The target is a DUF3253 domain-containing protein from Flavobacteriales.

Target sequence: MKNISTTIMKFAESRGLEKTFCPSEVARELFPETWRKEMERVRLEADKLVKAKKIEVVQKGVVQSKLPSQLTGPIRLRISHN

Starting nanobody (VHH), numbered sequentially along the chain: EVQLVESGGGLVQAGGSLRLSCAASGSTSGRFLMRWYRQAPGKQRELVASILSNGNIGYVDSVKGRFTISRDNAENTLYLQMNSLKPEDTAVYYCWDLVLTDSVNDYWGQGTQVTVSS

Folding the sequences together gives this model.
């Protein structure tokens, strides 16, 4: 639990201020054998970071106003520019 | 917990320069993202410049080429060198620090006033 949020931020740091990463990279890092089952949890933790304006969610190249858990299909995350 | 103290603000004529400092103290391990923000009277606080722990740097367009963010990790100090100052740069400048431990926490300084006269 406590590792999901900080791992999200570590991936964001490694990508820098502009590049995005996929939430599945976080899931694969933390839960290598069960990562698909953990994807909803990862999106829910990402929601908290978006609400706190630490990260933003991007879909098809566009920053979204919906939360990671409210979006269907592939999403990407990055450091918030706010 | 991290404490941030800004210094170096003041009154300067347009075209002049100032260097702001932000000294960090307390539990400074895990420092991850450091920023300068500014807030002019009656306006929302806005991002000015960012520096990541890996050295990646970003600026808002209005200050590019005039402002330089930097840091001294040994002294836990963040700097903003402000050149070619304009009256529209008049604001309270805040440093901000994001610290990554087993949680994600941010900290604000109290701010330092910069006033640029025409």

Every structure and binding outcome here is computed, not measured.

Mutant p.Asp106Pro, predicted outcome: far looser binding than the starting design, which remains the incumbent. In the binder's CDR3, Asp106 rests against target Lys54 and forms a salt bridge with it. The mutant has no reliable pose. Proline removes the charge and restricts the backbone, and either could account for the loss.

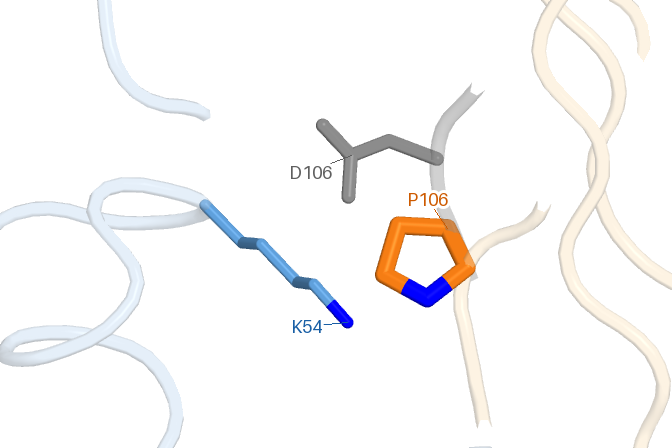
The p.Asp106Pro swap near target Lys54, with the old side chain in gray, the new one in orange and the target in blue. In every panel, a dashed line is a polar contact in that particular model; the discussion ignores those that don't recur across predictions.

Applied to the incumbent, p.Ser50Asp yields a looser predicted binder and is dropped. Ser50 in CDR2 lies against target Leu17. The mutant cannot be placed with confidence, but a carboxylate is plausibly a poor neighbor for that hydrophobic side chain.

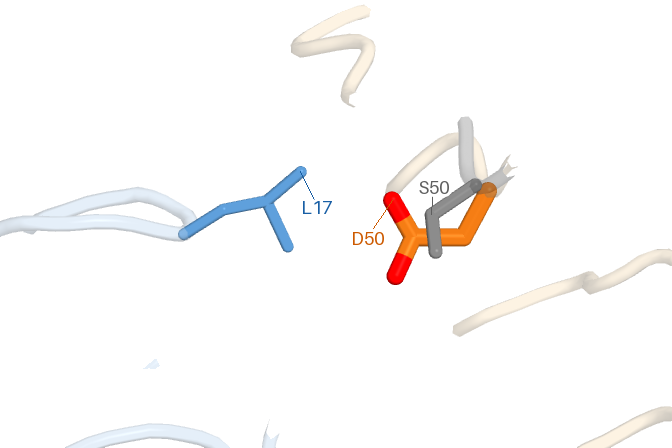
The p.Ser50Asp swap near target Leu17.

The swap p.Leu100Thr weakens predicted binding. Leu100 in CDR3 makes a nonpolar contact with target Met9. The mutant's contacts are uncertain; threonine is shorter and more polar, so it probably covers the methionine less well. Leucine stays.

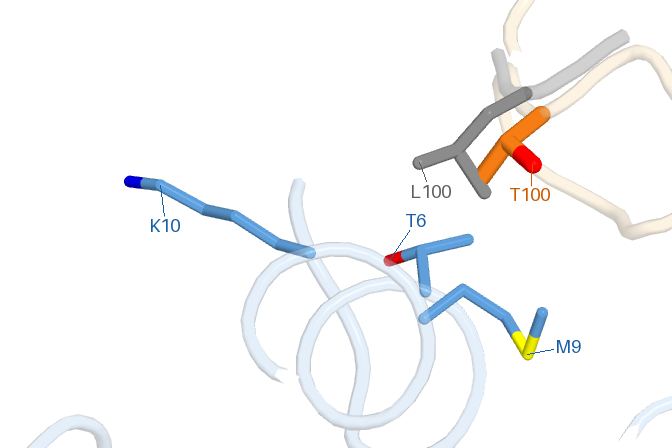
The p.Leu100Thr swap with target Thr6, Met9 and Lys10.

The p.Asn56Tyr/p.Gly58Asp change seems to hurt modelled binding badly and is discarded. In CDR2, Asn56 sits against target Leu17 and hydrogen-bonds to its backbone, while binder Gly58 only grazes the same leucine. No dependable pose emerges for the double mutant. A bulky ring or a new charge might each be unwelcome here, and their effects cannot be separated.

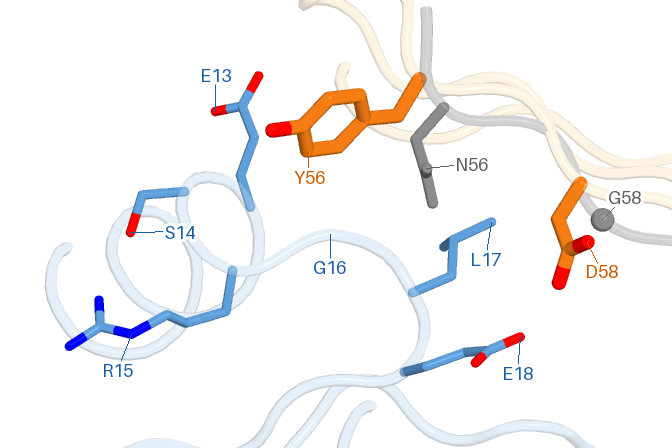
The p.Asn56Tyr/p.Gly58Asp swaps with the target stretch from Glu13 to Glu18.

Once p.Leu100Phe is introduced, the nanobody becomes a weaker predicted binder, and the incumbent stands. The pose is too uncertain to show whether the contact with target Met9 survives. With both threonine and phenylalanine falling short, this CDR3 site appears to prefer leucine's size and shape, and hydrophobicity alone seems insufficient.

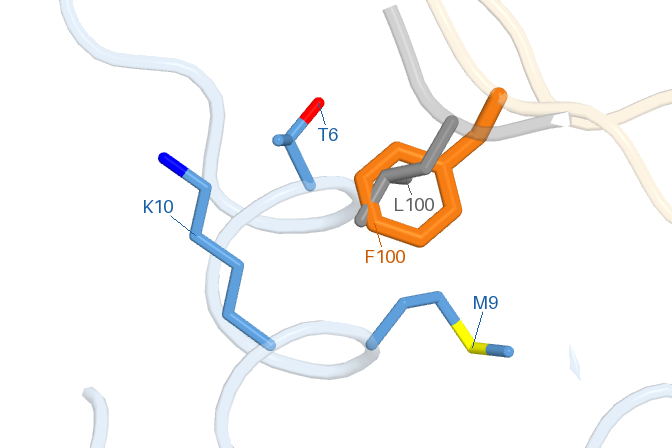
The p.Leu100Phe swap with target Thr6, Met9 and Lys10.

The effect of p.Phe32Ser on predicted binding is positive, and this mutant becomes the incumbent. Phe32 in CDR1 lies across target Met9, Glu13 and Ile79; serine trades those contacts for a hydrogen bond to Glu13. Elsewhere, binder Leu33 now meets target Ile79, binder Leu52 reaches target Glu13, and the backbone of binder Thr101 hydrogen-bonds to target Thr6. Binder Asn54 loses its hydrogen bond to the target's Glu13 backbone. Removing the ring may let all three loops settle more favorably.

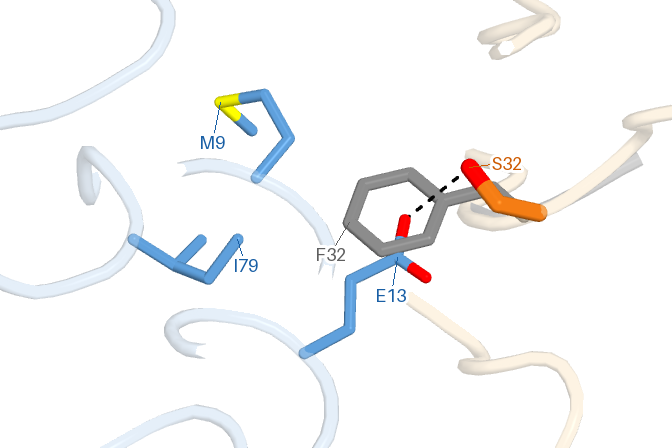
The p.Phe32Ser swap with target Met9, Glu13 and Ile79.

Mutant p.Leu52Phe/p.Leu100Gln, predicted outcome: far looser binding than the incumbent. Before the swaps, Leu52 in CDR2 contacts target Glu13, Gly16 and Leu17, and Leu100 in CDR3 contacts target Met9 and Lys10. Afterward there is no trustworthy pose. The ring may crowd one patch while the polar amide suits the other poorly, but neither swap is isolated. Both leucines stay.

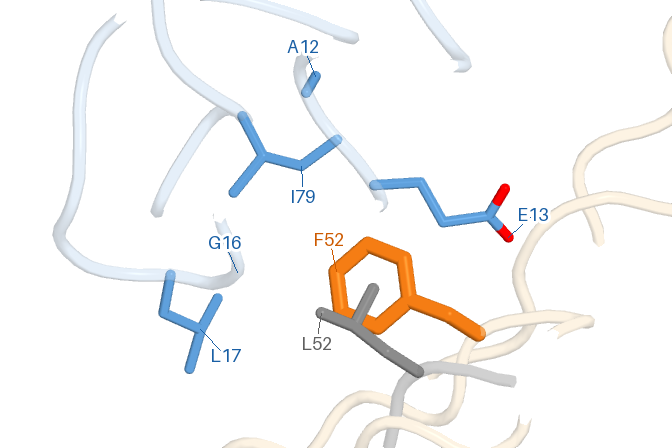
The p.Leu52Phe swap with target residues including Glu13, Gly16, Leu17 and Ile79.

Applied to the incumbent, p.Asp102Leu yields a roughly equivalent predicted binder and is not carried forward. This CDR3 position hydrogen-bonds to target Asn3 through its own backbone, both before and after. A main-chain contact likely explains why two such different side chains serve about equally well.

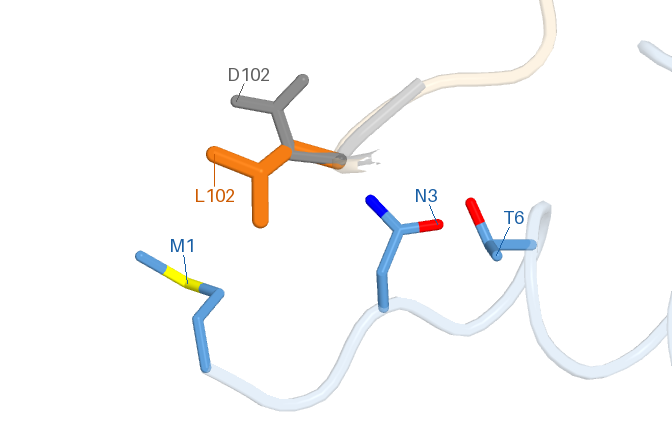
The p.Asp102Leu swap with target Met1, Asn3 and Thr6.

The swap p.Val104Gly sharply weakens predicted binding and is dropped. Val104 in CDR3 nestles against Ser5, Met9 and Leu49, all in the target's helices. The glycine mutant cannot be positioned reliably. Deleting the side chain presumably leaves this largely nonpolar patch uncovered, and may also make the loop floppier.

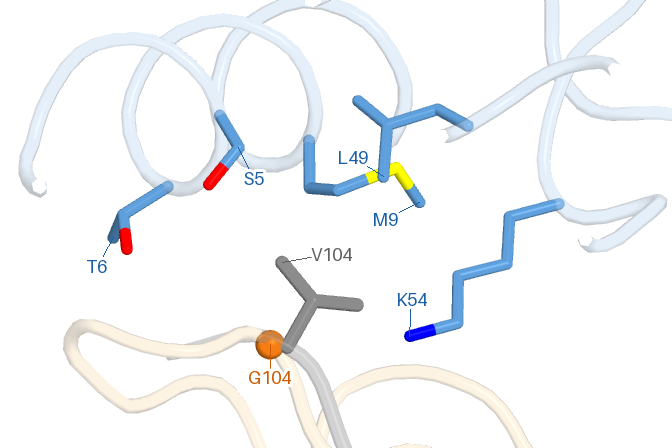
The p.Val104Gly swap with target residues including Ser5, Met9 and Leu49.

The p.Asn56Gly change seems to help computed binding, and joins Ser32 in the new incumbent. Asn56 in CDR2 hydrogen-bonds to the backbone of target Leu17, whereas glycine only brushes that residue. The backbone hydrogen bond from binder Thr101 to target Thr6 also disappears. The contacts do not explain the gain. One possibility is that glycine permits a more relaxed CDR2 turn.

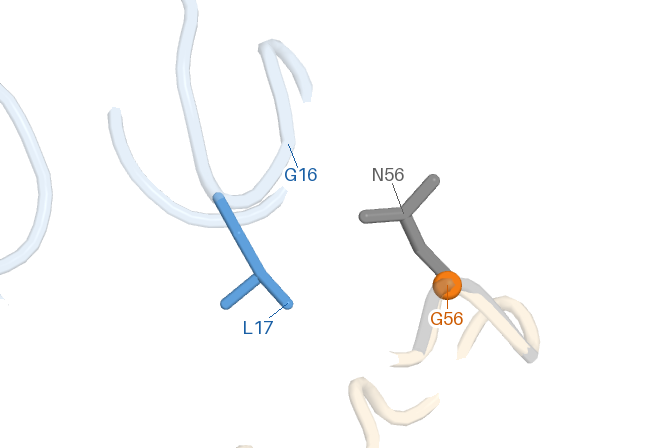
The p.Asn56Gly swap with target Gly16 and Leu17.

Once p.Ile57Thr is introduced, predicted binding is neither clearly tighter nor weaker, so the incumbent keeps isoleucine. Either side chain at this CDR2 position makes only glancing contact with target Leu17. Binder Leu47 picks up target His81 and binder Leu100 picks up target Lys10, without evident benefit.

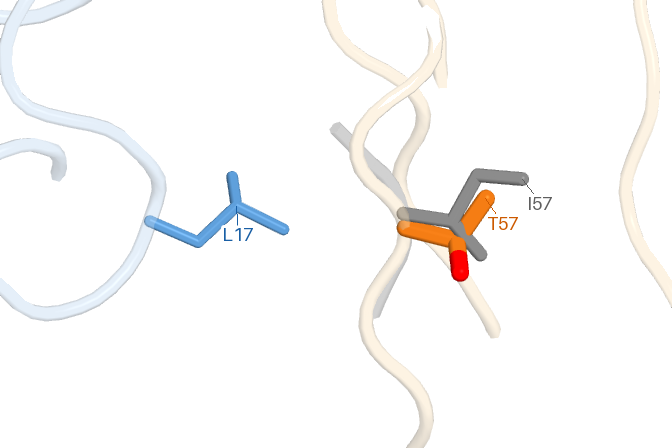
The p.Ile57Thr swap near target Leu17.

The effect of p.Ser32Glu/p.Ser53Pro on modelled binding is positive, and both swaps enter the incumbent alongside Gly56. Previously, both binder serines hydrogen-bond to target Glu13, with Ser53 in CDR2 also using its backbone. Now binder Glu32 has no persistent target contact, and Pro53 presses against target Glu13. Binder Leu33 also gains contact with that glutamate, and framework Leu47 meets target His81. Nonpolar packing around the glutamate appears able to replace the hydrogen bonds, although this mutant alone cannot assign credit to either swap.

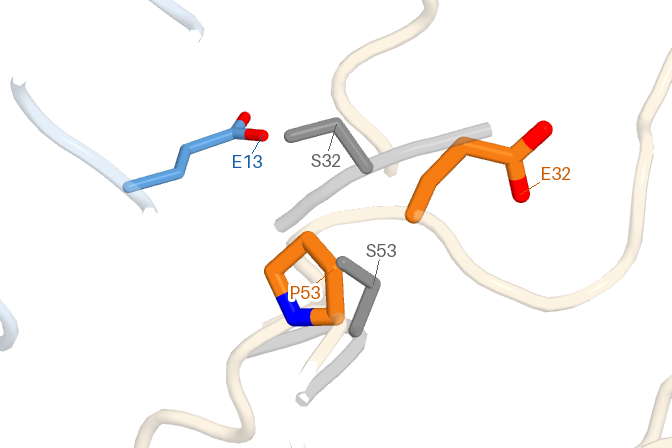
The p.Ser32Glu/p.Ser53Pro swaps near target Glu13.

The reversion p.Pro53Ser greatly weakens predicted binding, so proline stays. Where Pro53 leans on target Glu13, the restored serine finds no stable partner, and binder Glu32 now sits close to the like charge of Glu13. Binder Leu33 loses that glutamate and binder Trp96 loses target Lys54, though binder Val104 gains contact with the lysine. Proline therefore matters when the binder carries Glu32, perhaps because it holds an arrangement that keeps the two carboxylates apart.

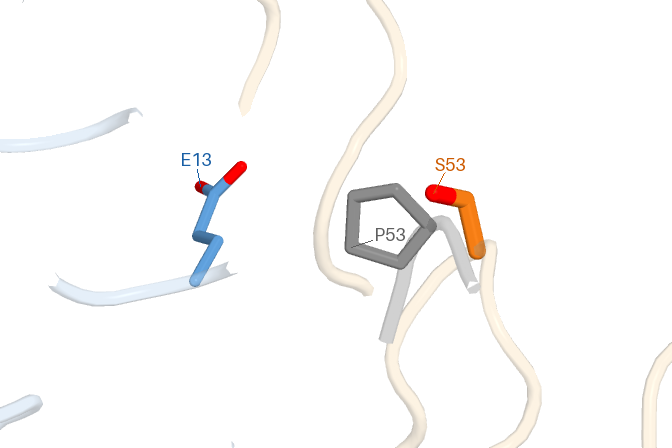
The p.Pro53Ser swap near target Glu13.

The p.Glu32Val change seems to do little to predicted binding and is not kept. Unlike the binder's glutamate, valine rests on target Glu13, but neighboring binder Leu33 gives up its own contact there. The exchange may simply cancel out. It also suggests that a negative charge at this CDR1 position is dispensable with Pro53 in place.

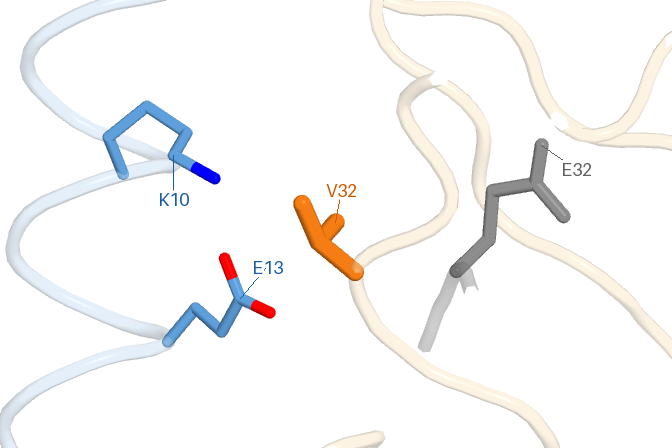
The p.Glu32Val swap with target Lys10 and Glu13.

Once p.Leu52Trp/p.Asp102Ile is introduced, the nanobody becomes a much weaker predicted binder, and the pair is discarded. In the incumbent, Leu52 lies against target Gly16 and Leu17, and the Asp102 backbone bonds to target Asn3. The mutant gives no convincing pose. Crowding by tryptophan is the likelier cause, given the earlier tolerance for leucine at binder position 102, but a contribution from isoleucine cannot be excluded.

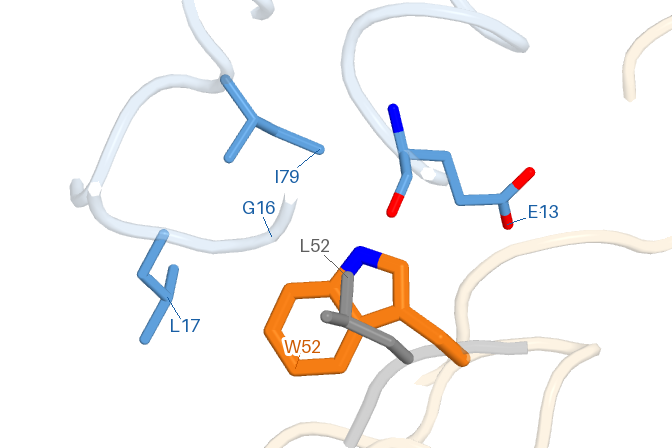
The p.Leu52Trp swap with target Glu13, Gly16, Leu17 and Ile79.

The effect of p.Ile57Thr on predicted binding, now in the presence of Glu32 and Pro53, is negative, and isoleucine stays. Both side chains again only skim target Leu17. Binder Leu33, however, exchanges its packing against target Glu13 for a hydrogen bond from its own backbone. That lost packing may be the cost. A swap that is neutral in one background need not be neutral in another.

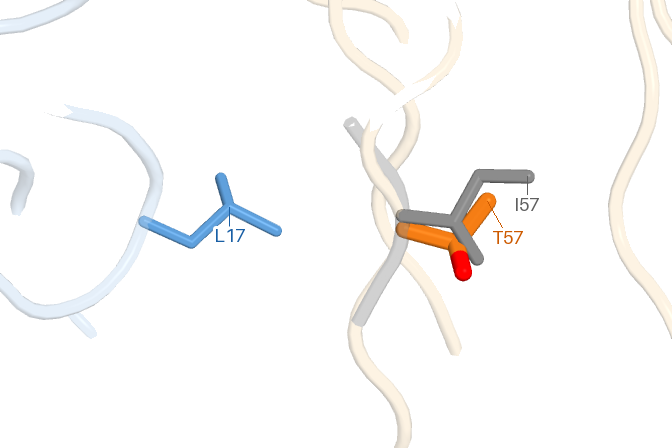
The p.Ile57Thr swap beside target Leu17.

The best design overall carries p.Phe32Glu/p.Ser53Pro/p.Asn56Gly relative to the start. It is predicted to bind far better than the starting nanobody, and its interface is modelled with confidence.

Final sequence: EVQLVESGGGLVQAGGSLRLSCAASGSTSGRELMRWYRQAPGKQRELVASILPNGGIGYVDSVKGRFTISRDNAENTLYLQMNSLKPEDTAVYYCWDLVLTDSVNDYWGQGTQVTVSS

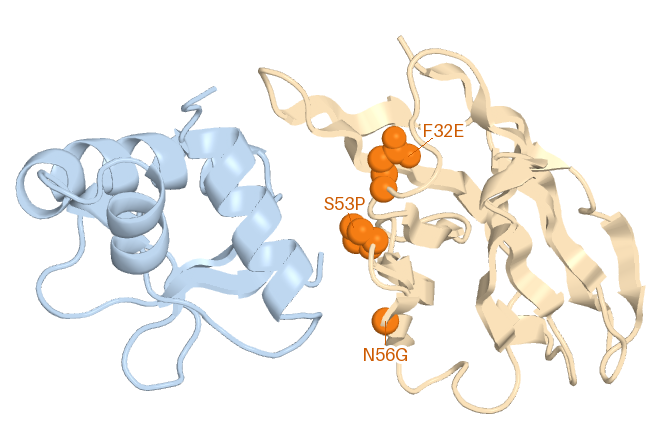
The whole final complex, with the target in pale blue, the binder in pale orange and the side chains that differ from the start as orange spheres.

Against this target, the predictions favor aliphatic side chains of moderate size on the helical surface around target Met9: leucine at binder position 100 and valine at 104. They favor keeping Asp106 for its salt bridge to target Lys54, which binder Trp96 and Leu98 also flank. Around target Glu13, Gly16 and Leu17, the preferred CDR2 has a small neutral Ser50, Leu52, a rigid Pro53, Gly56 and Ile57. Binder position 32 does better with serine than with phenylalanine, and accepts glutamate or valine once Pro53 is present, while binder position 102 works through its backbone and tolerates leucine.

Other modelled contacts are untested by any swap: binder Leu33 on target Glu13 and Ile79, binder Thr101 on target Thr6, and binder Arg35, Leu47 and Tyr37 along target Ser80, His81 and Asn82.

In the binder, the predictions disfavor proline at 106, glycine at 104, threonine or phenylalanine at 100, aspartate at 50, and, in the final background, serine at 53 or threonine at 57. Aromatic residues at 52 or 56, aspartate at 58 and glutamine at 100 also look risky, though that evidence comes only from double mutants.